Q: The target is the bacterial copper chaperone PCu(A)C: MATTSDQIQFIGPYAGQKNPGANSSAAFALVTNGGDEAINIIGWSSPTVPMVMPMYFGLDQNEVWSMIDVPSRIVNVSPGVPTLFAPGYLHIMLMNLQSELPESFDLVFTIKTESGTTFDKTVTFETVEWNHLIRQSVPSKPVL

The starting nanobody, numbered sequentially along its chain, is: EVQLVESGGGLVQAGGSLRLSCVASGIRLPLYDMAWYRQPPGNERDWVATIEGGQTYYADSVKGRFTVSRDNAKNTLYLQMNSLEPEDTATYYCWDDYLFIWGQGTLVTVSS

Backbone model:
Amino acid sequence: MATTSDQIQFIGPYAGQKNPGANSSAAFALVTNGGDEAINIIGWSSPTVPMVMPMYFGLDQNEVWSMIDVPSRIVNVSPGVPTLFAPGYLHIMLMNLQSELPESFDLVFTIKTESGTTFDKTVTFETVEWNHLIRQSVPSKPVL
Amino acid sequence: EVQLVESGGGLVQAGGSLRLSCVASGIRLPLYDMAWYRQPPGNERDWVATIEGGQTYYADSVKGRFTVSRDNAKNTLYLQMNSLEPEDTATYYCWDDYLFIWGQGTLVTVSS
């Protein structure tokens, strides 16, 4: 049975408001695959945000904890195995922002199934203000 | 565990200067896009300065007196504060725009 758009869900989608003067921020969600086959997220876009791409934190070749491009900008989501986009880990970069993010906005994900079906999924993200958060640390390794 | 650590706060007379520092603890971490905020006693955190991609931005209240800079060799973010006024009294925090974490803060007290 082919995986359909309704079987791929983005749970708790949110983004941080950019700092004044900055032109980037990041977005997060838990992605689940209720279908029978793995999918790849192969496209990242938005009618509102000029540039969207996946990135993650990991050790670079010099053993420095760095923000690193996801290879080919492809993220695999297996059936029954949630994929987490979270601060300090895998995340969705929002770039070339020319103004503050709206209270809510859409991201569009191009999804390709293992069987070769391709579809777009539009997800509405809520913008949150970081200056009210008190989070002061992240683990040096991701823990799901 | 990765944390941001501010230092350099203290008591200074009006007209004086201080330089604040912010480094990541526990692991070497490049400081990409960063900001300074401050929290005056009994108030919310206010934006002070941003450094992004080599560009710097300042709140109107500190423009011309404060300078944010980054030393990539030391992985240290700085806030140089000159011509300090009593209204600059606050706990100063650094913010990492990709990890979405605050430092624990460093107190600056400007006496008249």
């Amino acid at each position: 049975m082919a995986t359909t758009s309704d079987q791929i869900q983005f749970i708790g989608p949110y983004a941080g408001q950019k700092n004044p003067g900055a032109n980037s921020s990041a977005a997060f969600a838990l992605v689940t695959n209720g279908g029978d086959e793995a999918i790849n997220i192969i496209g990242w876009s938005s009618p509102t945000v000029p540039m969207v791409m996946p990135m993650y934190f990991g050790l670079d070749q010099n053993e420095v904890w760095s923000m690193i491009d996801v290879p080919s900008r492809i993220v695999n989501v297996s059936p029954g195995v949630p994929t987490l986009f979270a601060p300090g880990y895998l995340h969705i970069m929002l770039m070339n922002l020319q103004s503050e993010l709206p209270e809510s906005f859409d991201l569009v994900f191009t999804i390709k199934t293992e069987s070769g079906t391709t579809f777009d999924k539009t997800v509405t993200f809520e913008t949150v203000e970081w200056n009210h958060l008190i989070r002061q640390s992240v683990p040096s390794k991701p823990v799901l | 565990e990765v944390q941001l650590v501010e230092s350099g706060g203290g008591l200074v007379q009006a007209g004086g200067s201080l330089r604040l520092s912010c480094v990541a603890s526990g692991i070497r971490l490049p400081l990409y896009d960063m900001a300074w905020y401050r929290q005056p006693p009994g108030n919310e955190r206010d934006w002070v300065a941003t450094i992004e991609g080599g560009q710097t931005y300042y709140a109107d209240s500190v423009k011309g007196r404060f300078t944010v800079s980054r030393d990539n060799a030391k992985n240290t973010l700085y806030l140089q504060m000159n011509s300090l006024e009593p209204e600059d009294t606050a706990t100063y925090y650094c913010w990492d725009d990709y990890l979405f974490i605050w430092g624990q803060g460093t107190l600056v007290t400007v006496s008249s």

A: Every structure and binding effect described here, however plausible, is computed rather than measured.

Q: What does p.Asp97Gln do in the binder's CDR3?

A: Asp97 starts out hydrogen-bonded to target Asn19. The replacement ranks far higher and gives the best design so far. Gln97 bonds to target Ser25 and the Gln17 backbone, while binder Asp33 takes up target Asn19 and binder Tyr37 engages target Trp130. The longer, neutral side chain probably reaches partners that aspartate cannot.

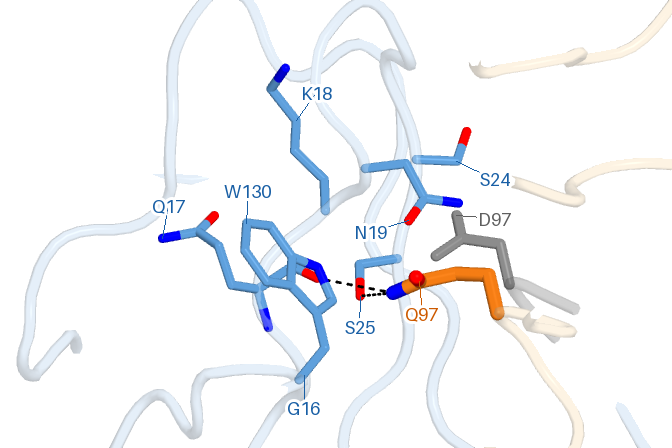
The p.Asp97Gln site, with the old side chain gray, the new one orange and target residues, including Gln17, Asn19 and Ser25, blue. In every panel, a dashed line is a polar contact in that particular model; the text counts only contacts that most of the models share.

Q: On that design, what about p.Ile27Trp, p.Gln97Ser and p.Ile101Tyr?

A: Ile27 in CDR1 rests on target Trp65, Gln97 makes the bonds just described, and Ile101 in CDR3 lies along target Arg135, Gln136 and Ser137. The combination is predicted to weaken binding and is dropped. Trp27 still meets target Trp65, but Ser97 falls back on target Asn19, again suggesting that reach matters. Tyr101 shifts to target Gln136 and Val138, and the binder's N-terminus loses hydrogen bonds to that stretch.

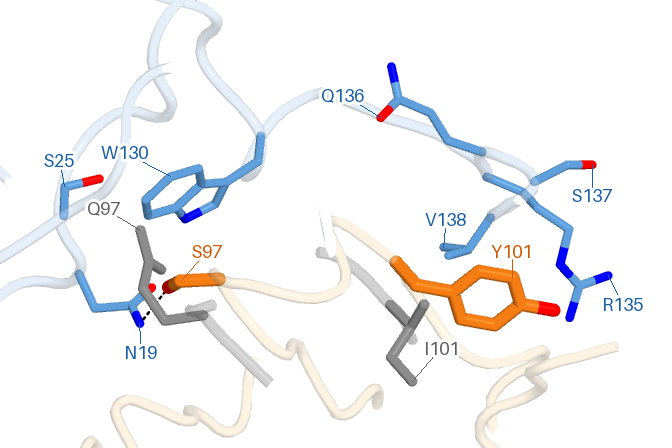
Replacements p.Ile101Tyr and p.Gln97Ser, with target Asn19, Ser25 and Arg135 through Val138.

Q: And p.Gln55Asn in CDR2?

A: Gln55 has no lasting contact with the target. The replacement is predicted to be harmless, but brings no gain and is not kept. Asn55 finds no partner either, which probably explains the indifference.

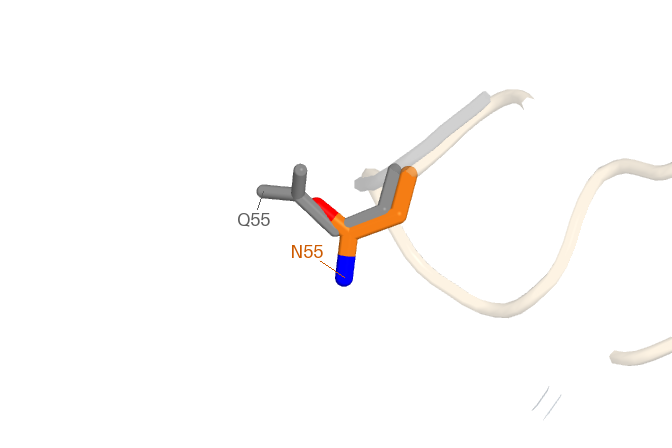
The p.Gln55Asn site, with no target residue near enough to draw.

Q: How do p.Leu31Phe, p.Met34Leu and p.Phe100Gln fare together?

A: In CDR1, Leu31 has no steady partner and Met34 only grazes target Asn19. Phe100 in CDR3 sits against target Tyr14, Gly16, Phe28, Pro87 and Leu133. This trial comes out ahead in the prediction, and all three replacements join Gln97 in the best design so far.

Gln100 keeps target Phe28 and Pro87 and adds a backbone hydrogen bond to target Arg135. Phe31 and Leu34 touch no more than their predecessors, but nearby Tyr32 now engages target Phe57 and Met67. The benefit may partly reflect resettled loops, and no single replacement can take the credit.

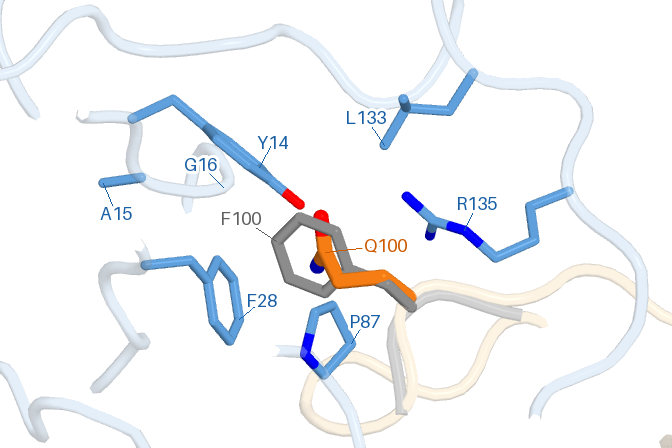
Replacement p.Phe100Gln, with target Tyr14, Phe28, Pro87, Leu133 and Arg135.

Q: What happens with p.Leu99Arg in CDR3?

A: Leu99 only brushes target Phe57, Pro87, Gly88, Arg135 and Val138. Arginine ranks lower, so leucine stays. Arg99 presses against target Phe57 and Gly88 and makes a backbone bond to Arg135, but binder Arg28 loses its backbone pairing with target Trp65. Accommodating the long, charged side chain may disturb CDR1.

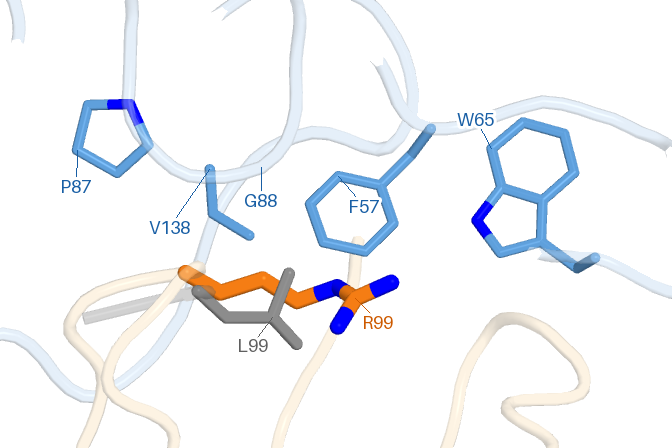
Replacement p.Leu99Arg, with target Phe57, Trp65, Gly88 and Val138.

Q: What about p.Leu29Glu, p.Thr50Ser and p.Tyr57Ile?

A: Leu29 in CDR1 leans on target Trp65. In CDR2, Thr50 touches target Asn19 and bonds to the Pro20 backbone, while Tyr57 covers target Gly21. The set is predicted to destabilize the complex greatly and is discarded. Ser50 keeps the bond and Ile57 the glycine contact. Glu29, however, leaves target Trp65 for Val64 and Ser66, and binder Arg28 and Pro30 lose their hold on that strand. Putting a charge into a hydrophobic contact is a plausible cause, though not isolated here.

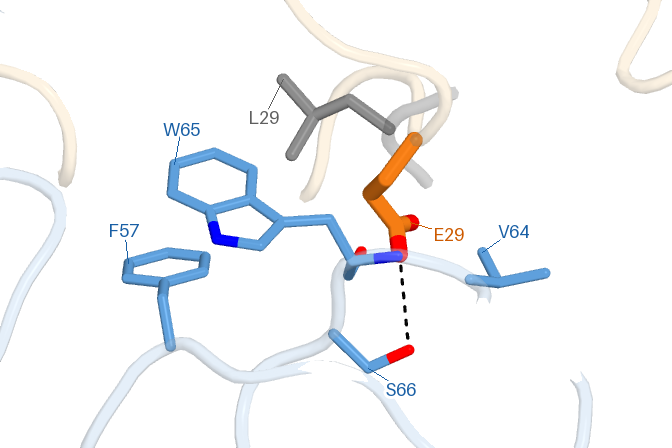
Replacement p.Leu29Glu, with target Val64, Trp65 and Ser66.

Q: What does p.Gln55Asn do on the present best design so far?

A: Gln55 still lacks a steady target partner. The ranking is essentially unchanged, and glutamine stays. Asn55 likewise remains out of contact.

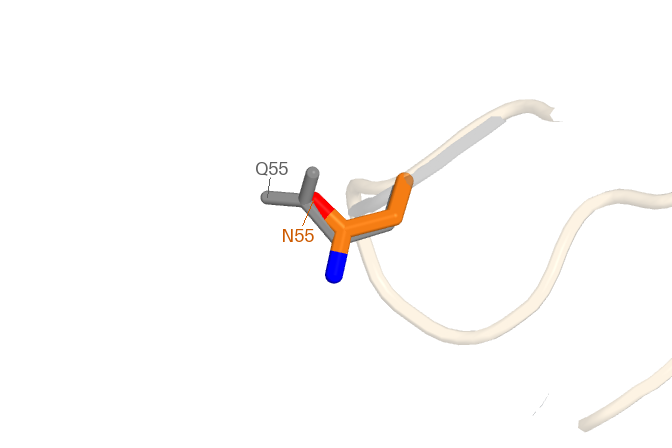
Replacement p.Gln55Asn, with no target residue within drawing distance.

Q: How about p.Tyr32Val, p.Tyr98Asp and p.Leu99Ile?

A: Tyr32 lies against target Phe57, Ser66 and Met67 and bonds to the Met67 backbone. Tyr98 in CDR3 nestles among target Ser25, Ala26, Phe57, Met67 and Met93, pairing backbones with Gly88. Leu99 makes only glancing contacts. This variant comes out far behind in the prediction and is dropped. Ile99 meets target Phe57 and Gly88, but Val32 disengages and Asp98 retains only target Met67. That largely hydrophobic patch probably suits aromatic rings better than a short branch or a carboxylate.

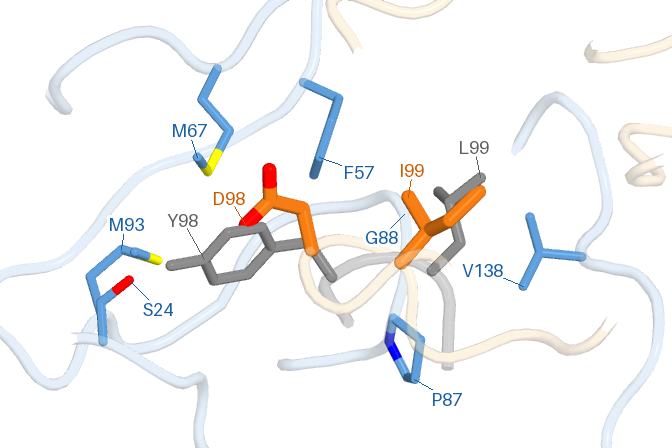
Replacements p.Tyr98Asp and p.Leu99Ile, with target Phe57, Met67, Gly88 and Met93.

Q: And p.Pro30Glu, p.Tyr32Leu and p.Tyr57Gly?

A: Pro30 in CDR1 touches target Val64, Tyr32 holds the patch around target Met67, and Tyr57 rests on target Gly21. Together the replacements are predicted to be harmful and are not kept. None of the new residues makes a steady contact. Binder Ile27 and Phe31 move onto the surface Tyr32 vacates, apparently without making up for the losses.

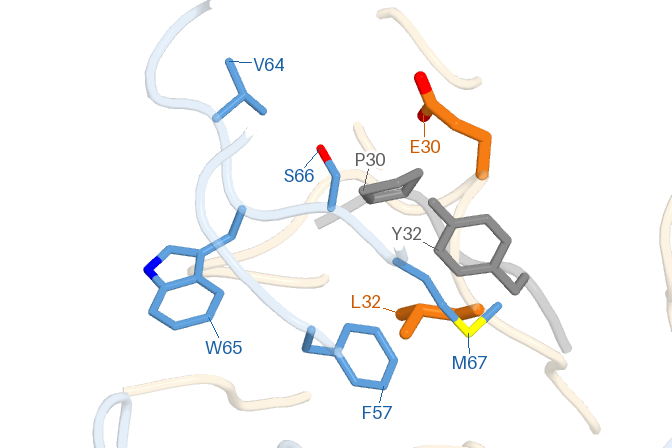
Replacements p.Tyr32Leu and p.Pro30Glu, with target Phe57 and Val64 through Met67.

Q: What comes of p.Thr50Lys, p.Glu52Asp and p.Tyr57Asp, all in CDR2?

A: Thr50 meets target Asn19 and Pro20, and Tyr57 target Gly21. Glu52 touches target Ala22 and bonds to the Asn23 and Ser24 backbones. The trial ranks far lower and is set aside. The prediction cannot place this binder reliably, so its contacts are unknown. Lysine might crowd the target loop, and Asp52 might fall short of its backbone, but both are conjecture.

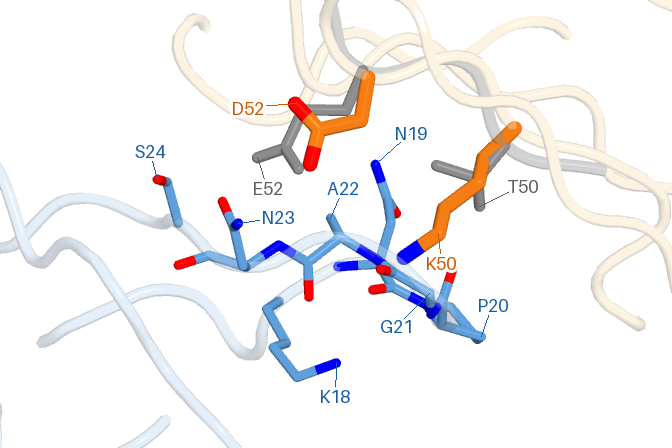
Replacements p.Thr50Lys and p.Glu52Asp, superimposed on the earlier design's pose, with target Lys18 through Ser24.

Q: What about p.Tyr32Pro, p.Glu52Val and p.Ile101Ser?

A: Tyr32 bonds to target Met67, Glu52 to target Asn23 and Ser24, and Ile101 lines target Arg135 through Ser137. These replacements are predicted to weaken binding sharply, and none is retained. Pro32 hardly reaches target Met67, Val52 keeps only target Ala22, and Ser101 has no steady partner. Valine's side chain cannot hydrogen-bond and serine offers little packing surface, so losses at separate sites probably add up.

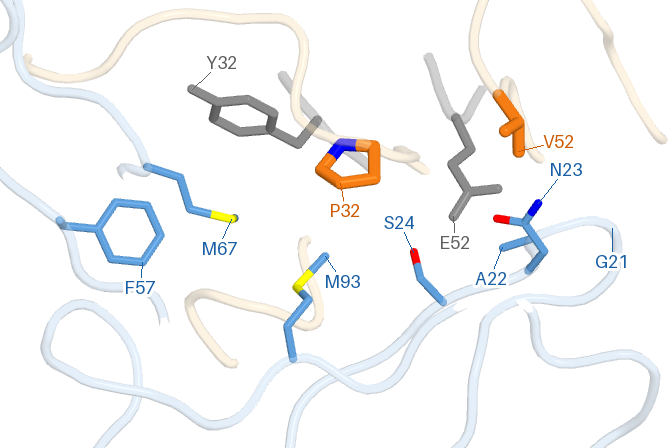
Replacements p.Tyr32Pro and p.Glu52Val, with target Ala22, Asn23, Ser24, Phe57 and Met67.

Q: What does p.Tyr32Leu do alone?

A: Tyr32 covers target Phe57, Ser66 and Met67, with its bond to the Met67 backbone. Leucine is predicted to be very harmful, so tyrosine stays. Leu32 holds none of these contacts. Farther off, binder Asp33 loses target Asn19, and Gln97 trades its bonds for one to the target's Ser24 backbone. The tyrosine thus matters in its own right, perhaps by setting how the binder sits.

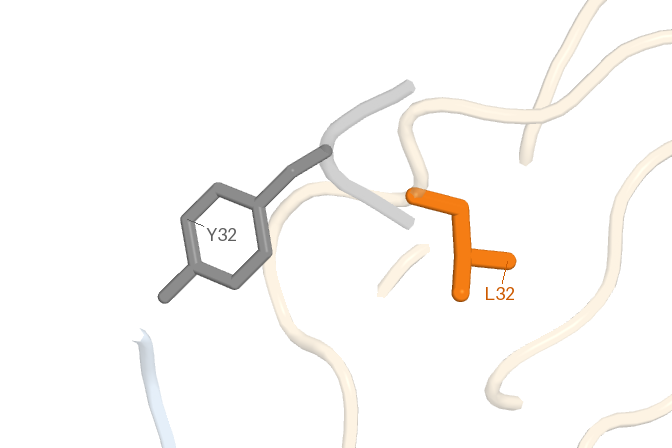
Replacement p.Tyr32Leu, with the old binder superimposed on the new pose and no target residue near enough to draw.

Q: And p.Gln100Tyr?

A: Gln100 touches target Phe28 and Pro87 and has a backbone bond to Arg135. Tyrosine comes out behind in the prediction and is not adopted. Its ring also reaches target Tyr14, Trp130 and Leu133, and it bonds to the Gly16 backbone, but binder Tyr37 loses target Trp130 and binder Gly103 its bond to target Gln136. A bulky ring here may win contacts at the framework's expense.

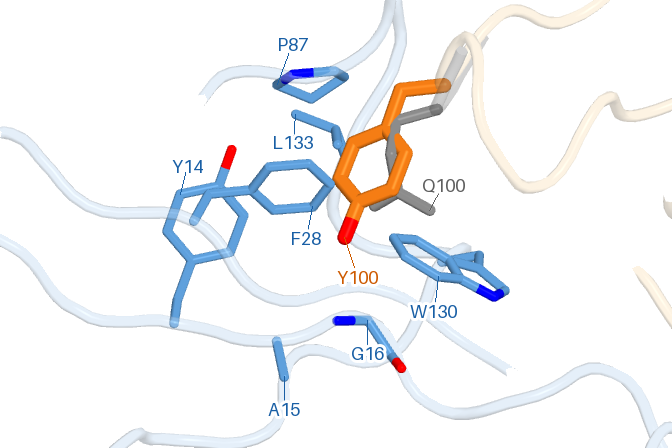
Replacement p.Gln100Tyr, with target Tyr14, Gly16, Phe28, Pro87 and Trp130.

Q: How do p.Tyr32Phe, p.Tyr98Pro and p.Leu99Phe fare?

A: Both tyrosines sit on target Phe57 and Met67, with Leu99 loosely alongside. The combination is predicted to destabilize the complex and is dropped. Phe99 gains packing against target Phe57, Gly88 and Val138, but Phe32 merely skims target Met67, hinting that Tyr32's hydroxyl helps seat its ring. Pro98 keeps only target Phe57 and loses the Gly88 pairing, possibly because proline has no backbone amide hydrogen.

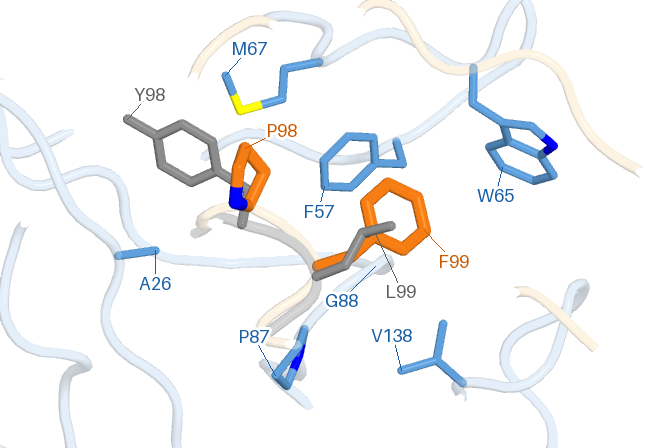
Replacements p.Tyr98Pro and p.Leu99Phe, with target Phe57, Met67, Gly88 and Val138.

Q: What about p.Tyr57Ala by itself?

A: Binder Tyr57 rests on target Gly21. Alanine ranks about level, leaving the best design so far unchanged. Ala57 scarcely reaches target Pro20 and Gly21, so the ring's contact seems to contribute little.

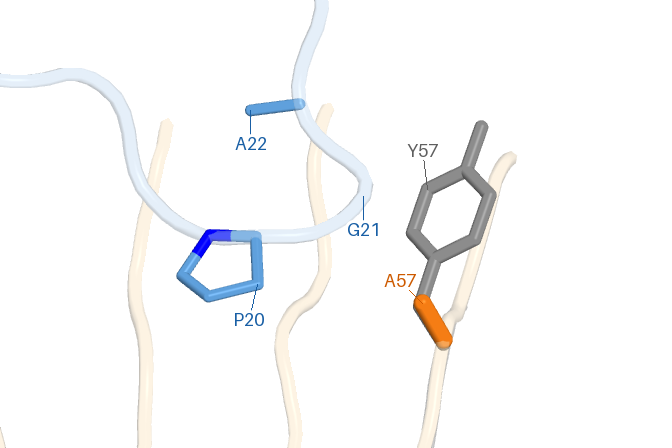
Replacement p.Tyr57Ala, with target Pro20, Gly21 and Ala22.

Q: What happens with p.Leu29Met, p.Tyr98Phe and p.Gln100Asn?

A: Leu29 contacts target Trp65, Tyr98 the patch around target Met67 and Met93, and Gln100 target Phe28, Pro87 and Arg135. The variant ranks far lower and is discarded. Phe98 preserves the tyrosine's contacts, but Met29 only grazes target Trp65, and Asn100 gives up target Phe28 and Arg135 while gaining Trp130. Binder Tyr32 also loses target Phe57 and its bond to Met67. Even conservative replacements, it seems, can jointly unseat an important neighbor.

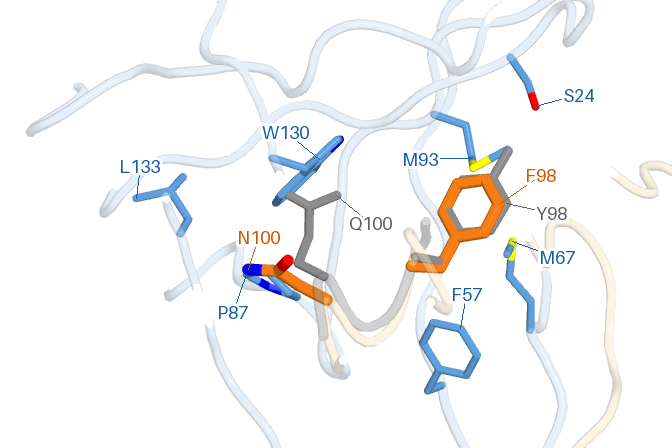
Replacements p.Tyr98Phe and p.Gln100Asn, with target Phe57, Met67, Pro87, Met93 and Trp130.

Q: And p.Leu29Met with p.Tyr32Leu and p.Tyr98Thr?

A: Leu29 leans on target Trp65, while the tyrosines share target Phe57 and Met67. This set is predicted to weaken binding greatly and is not carried forward. Met29 and Leu32 have no stable contacts, and Thr98 touches only target Phe57 and His91. Since p.Tyr32Leu alone brings a large drop, the cost of the others is unclear.

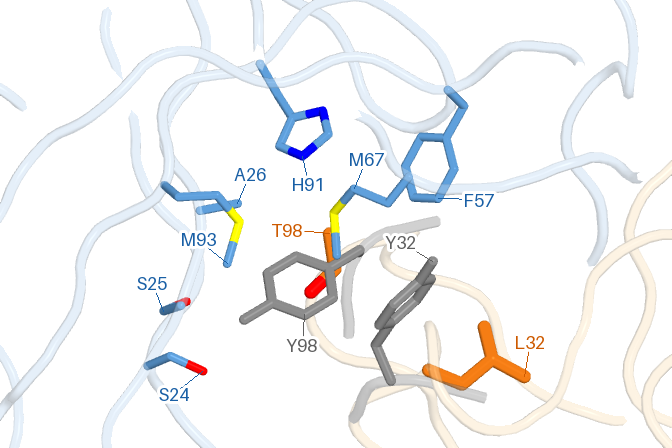
Replacements p.Tyr98Thr and p.Tyr32Leu, with target Phe57, Met67, His91 and Met93.

Q: What about p.Leu29Met, p.Ala35Thr and p.Thr50Asn?

A: Leu29 meets target Trp65. Ala35 in CDR1 and Thr50 both touch target Asn19, and Thr50 bonds to the target's Pro20 backbone. The trial comes out behind in the prediction and is dropped. Met29 keeps its contact this time, Thr35 bonds to target Asn19, and Asn50 shifts to target Gly21. Binder Gln97 exchanges target Gln17 and Ser25 for Ser24. Larger side chains beside this target loop may displace a better hydrogen-bond arrangement.

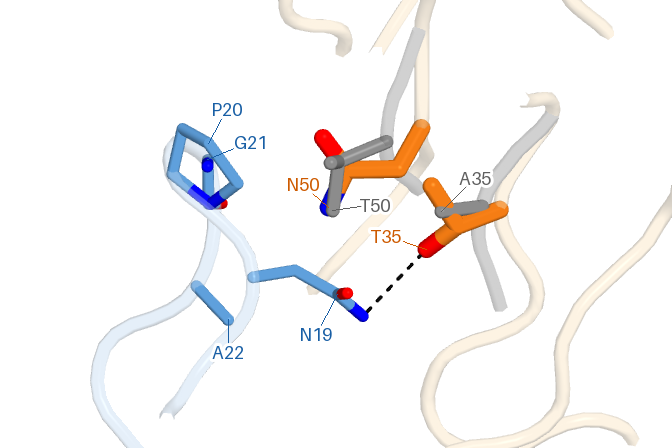
Replacements p.Thr50Asn and p.Ala35Thr, with target Asn19 through Ala22.

Q: Which design is best overall?

A: The one carrying p.Leu31Phe, p.Met34Leu, p.Asp97Gln and p.Phe100Gln, which ranks far higher than the start and has a confidently predicted interface: EVQLVESGGGLVQAGGSLRLSCVASGIRLPFYDLAWYRQPPGNERDWVATIEGGQTYYADSVKGRFTVSRDNAKNTLYLQMNSLEPEDTATYYCWDQYLQIWGQGTLVTVSS

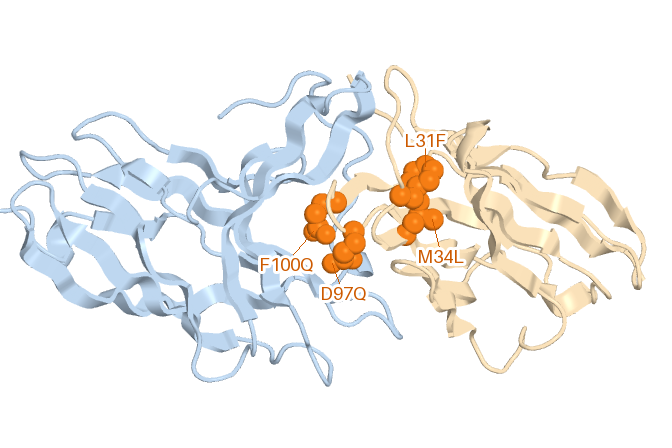
The whole final complex, with the target pale blue, the binder pale orange and side chains that differ from the start as orange spheres.

Q: What does this target want from a binder?

A: The predictions favor aromatic cover over target Phe57 and Met67. Binder Tyr32 is the clearest case, combining packing with a hydrogen bond. Tyr98 appears to complement it, though it is never replaced alone. Nearby, they favor hydrophobic Ile27 and Leu29 against target Trp65, with binder Arg28's backbone pairing intact.

Along target Gln17 through Ser25, they favor polar side chains of suitable reach, above all binder Gln97, probably supported by Asp33, Thr50, Glu52 and a small Ala35. At binder position 100, glutamine is preferred to tyrosine despite touching less. Target Trp130 through Ser140 is held by binder Trp95, Ile101 and the framework, including Tyr37, Trp102 and the N-terminus.

Binder position 55 tolerates asparagine, and 57 alanine. The predictions argue against losing Tyr32 or placing arginine at 99 and, less certainly, against acidic residues at 29 or 98 and shorter side chains at 52, 97 or 101.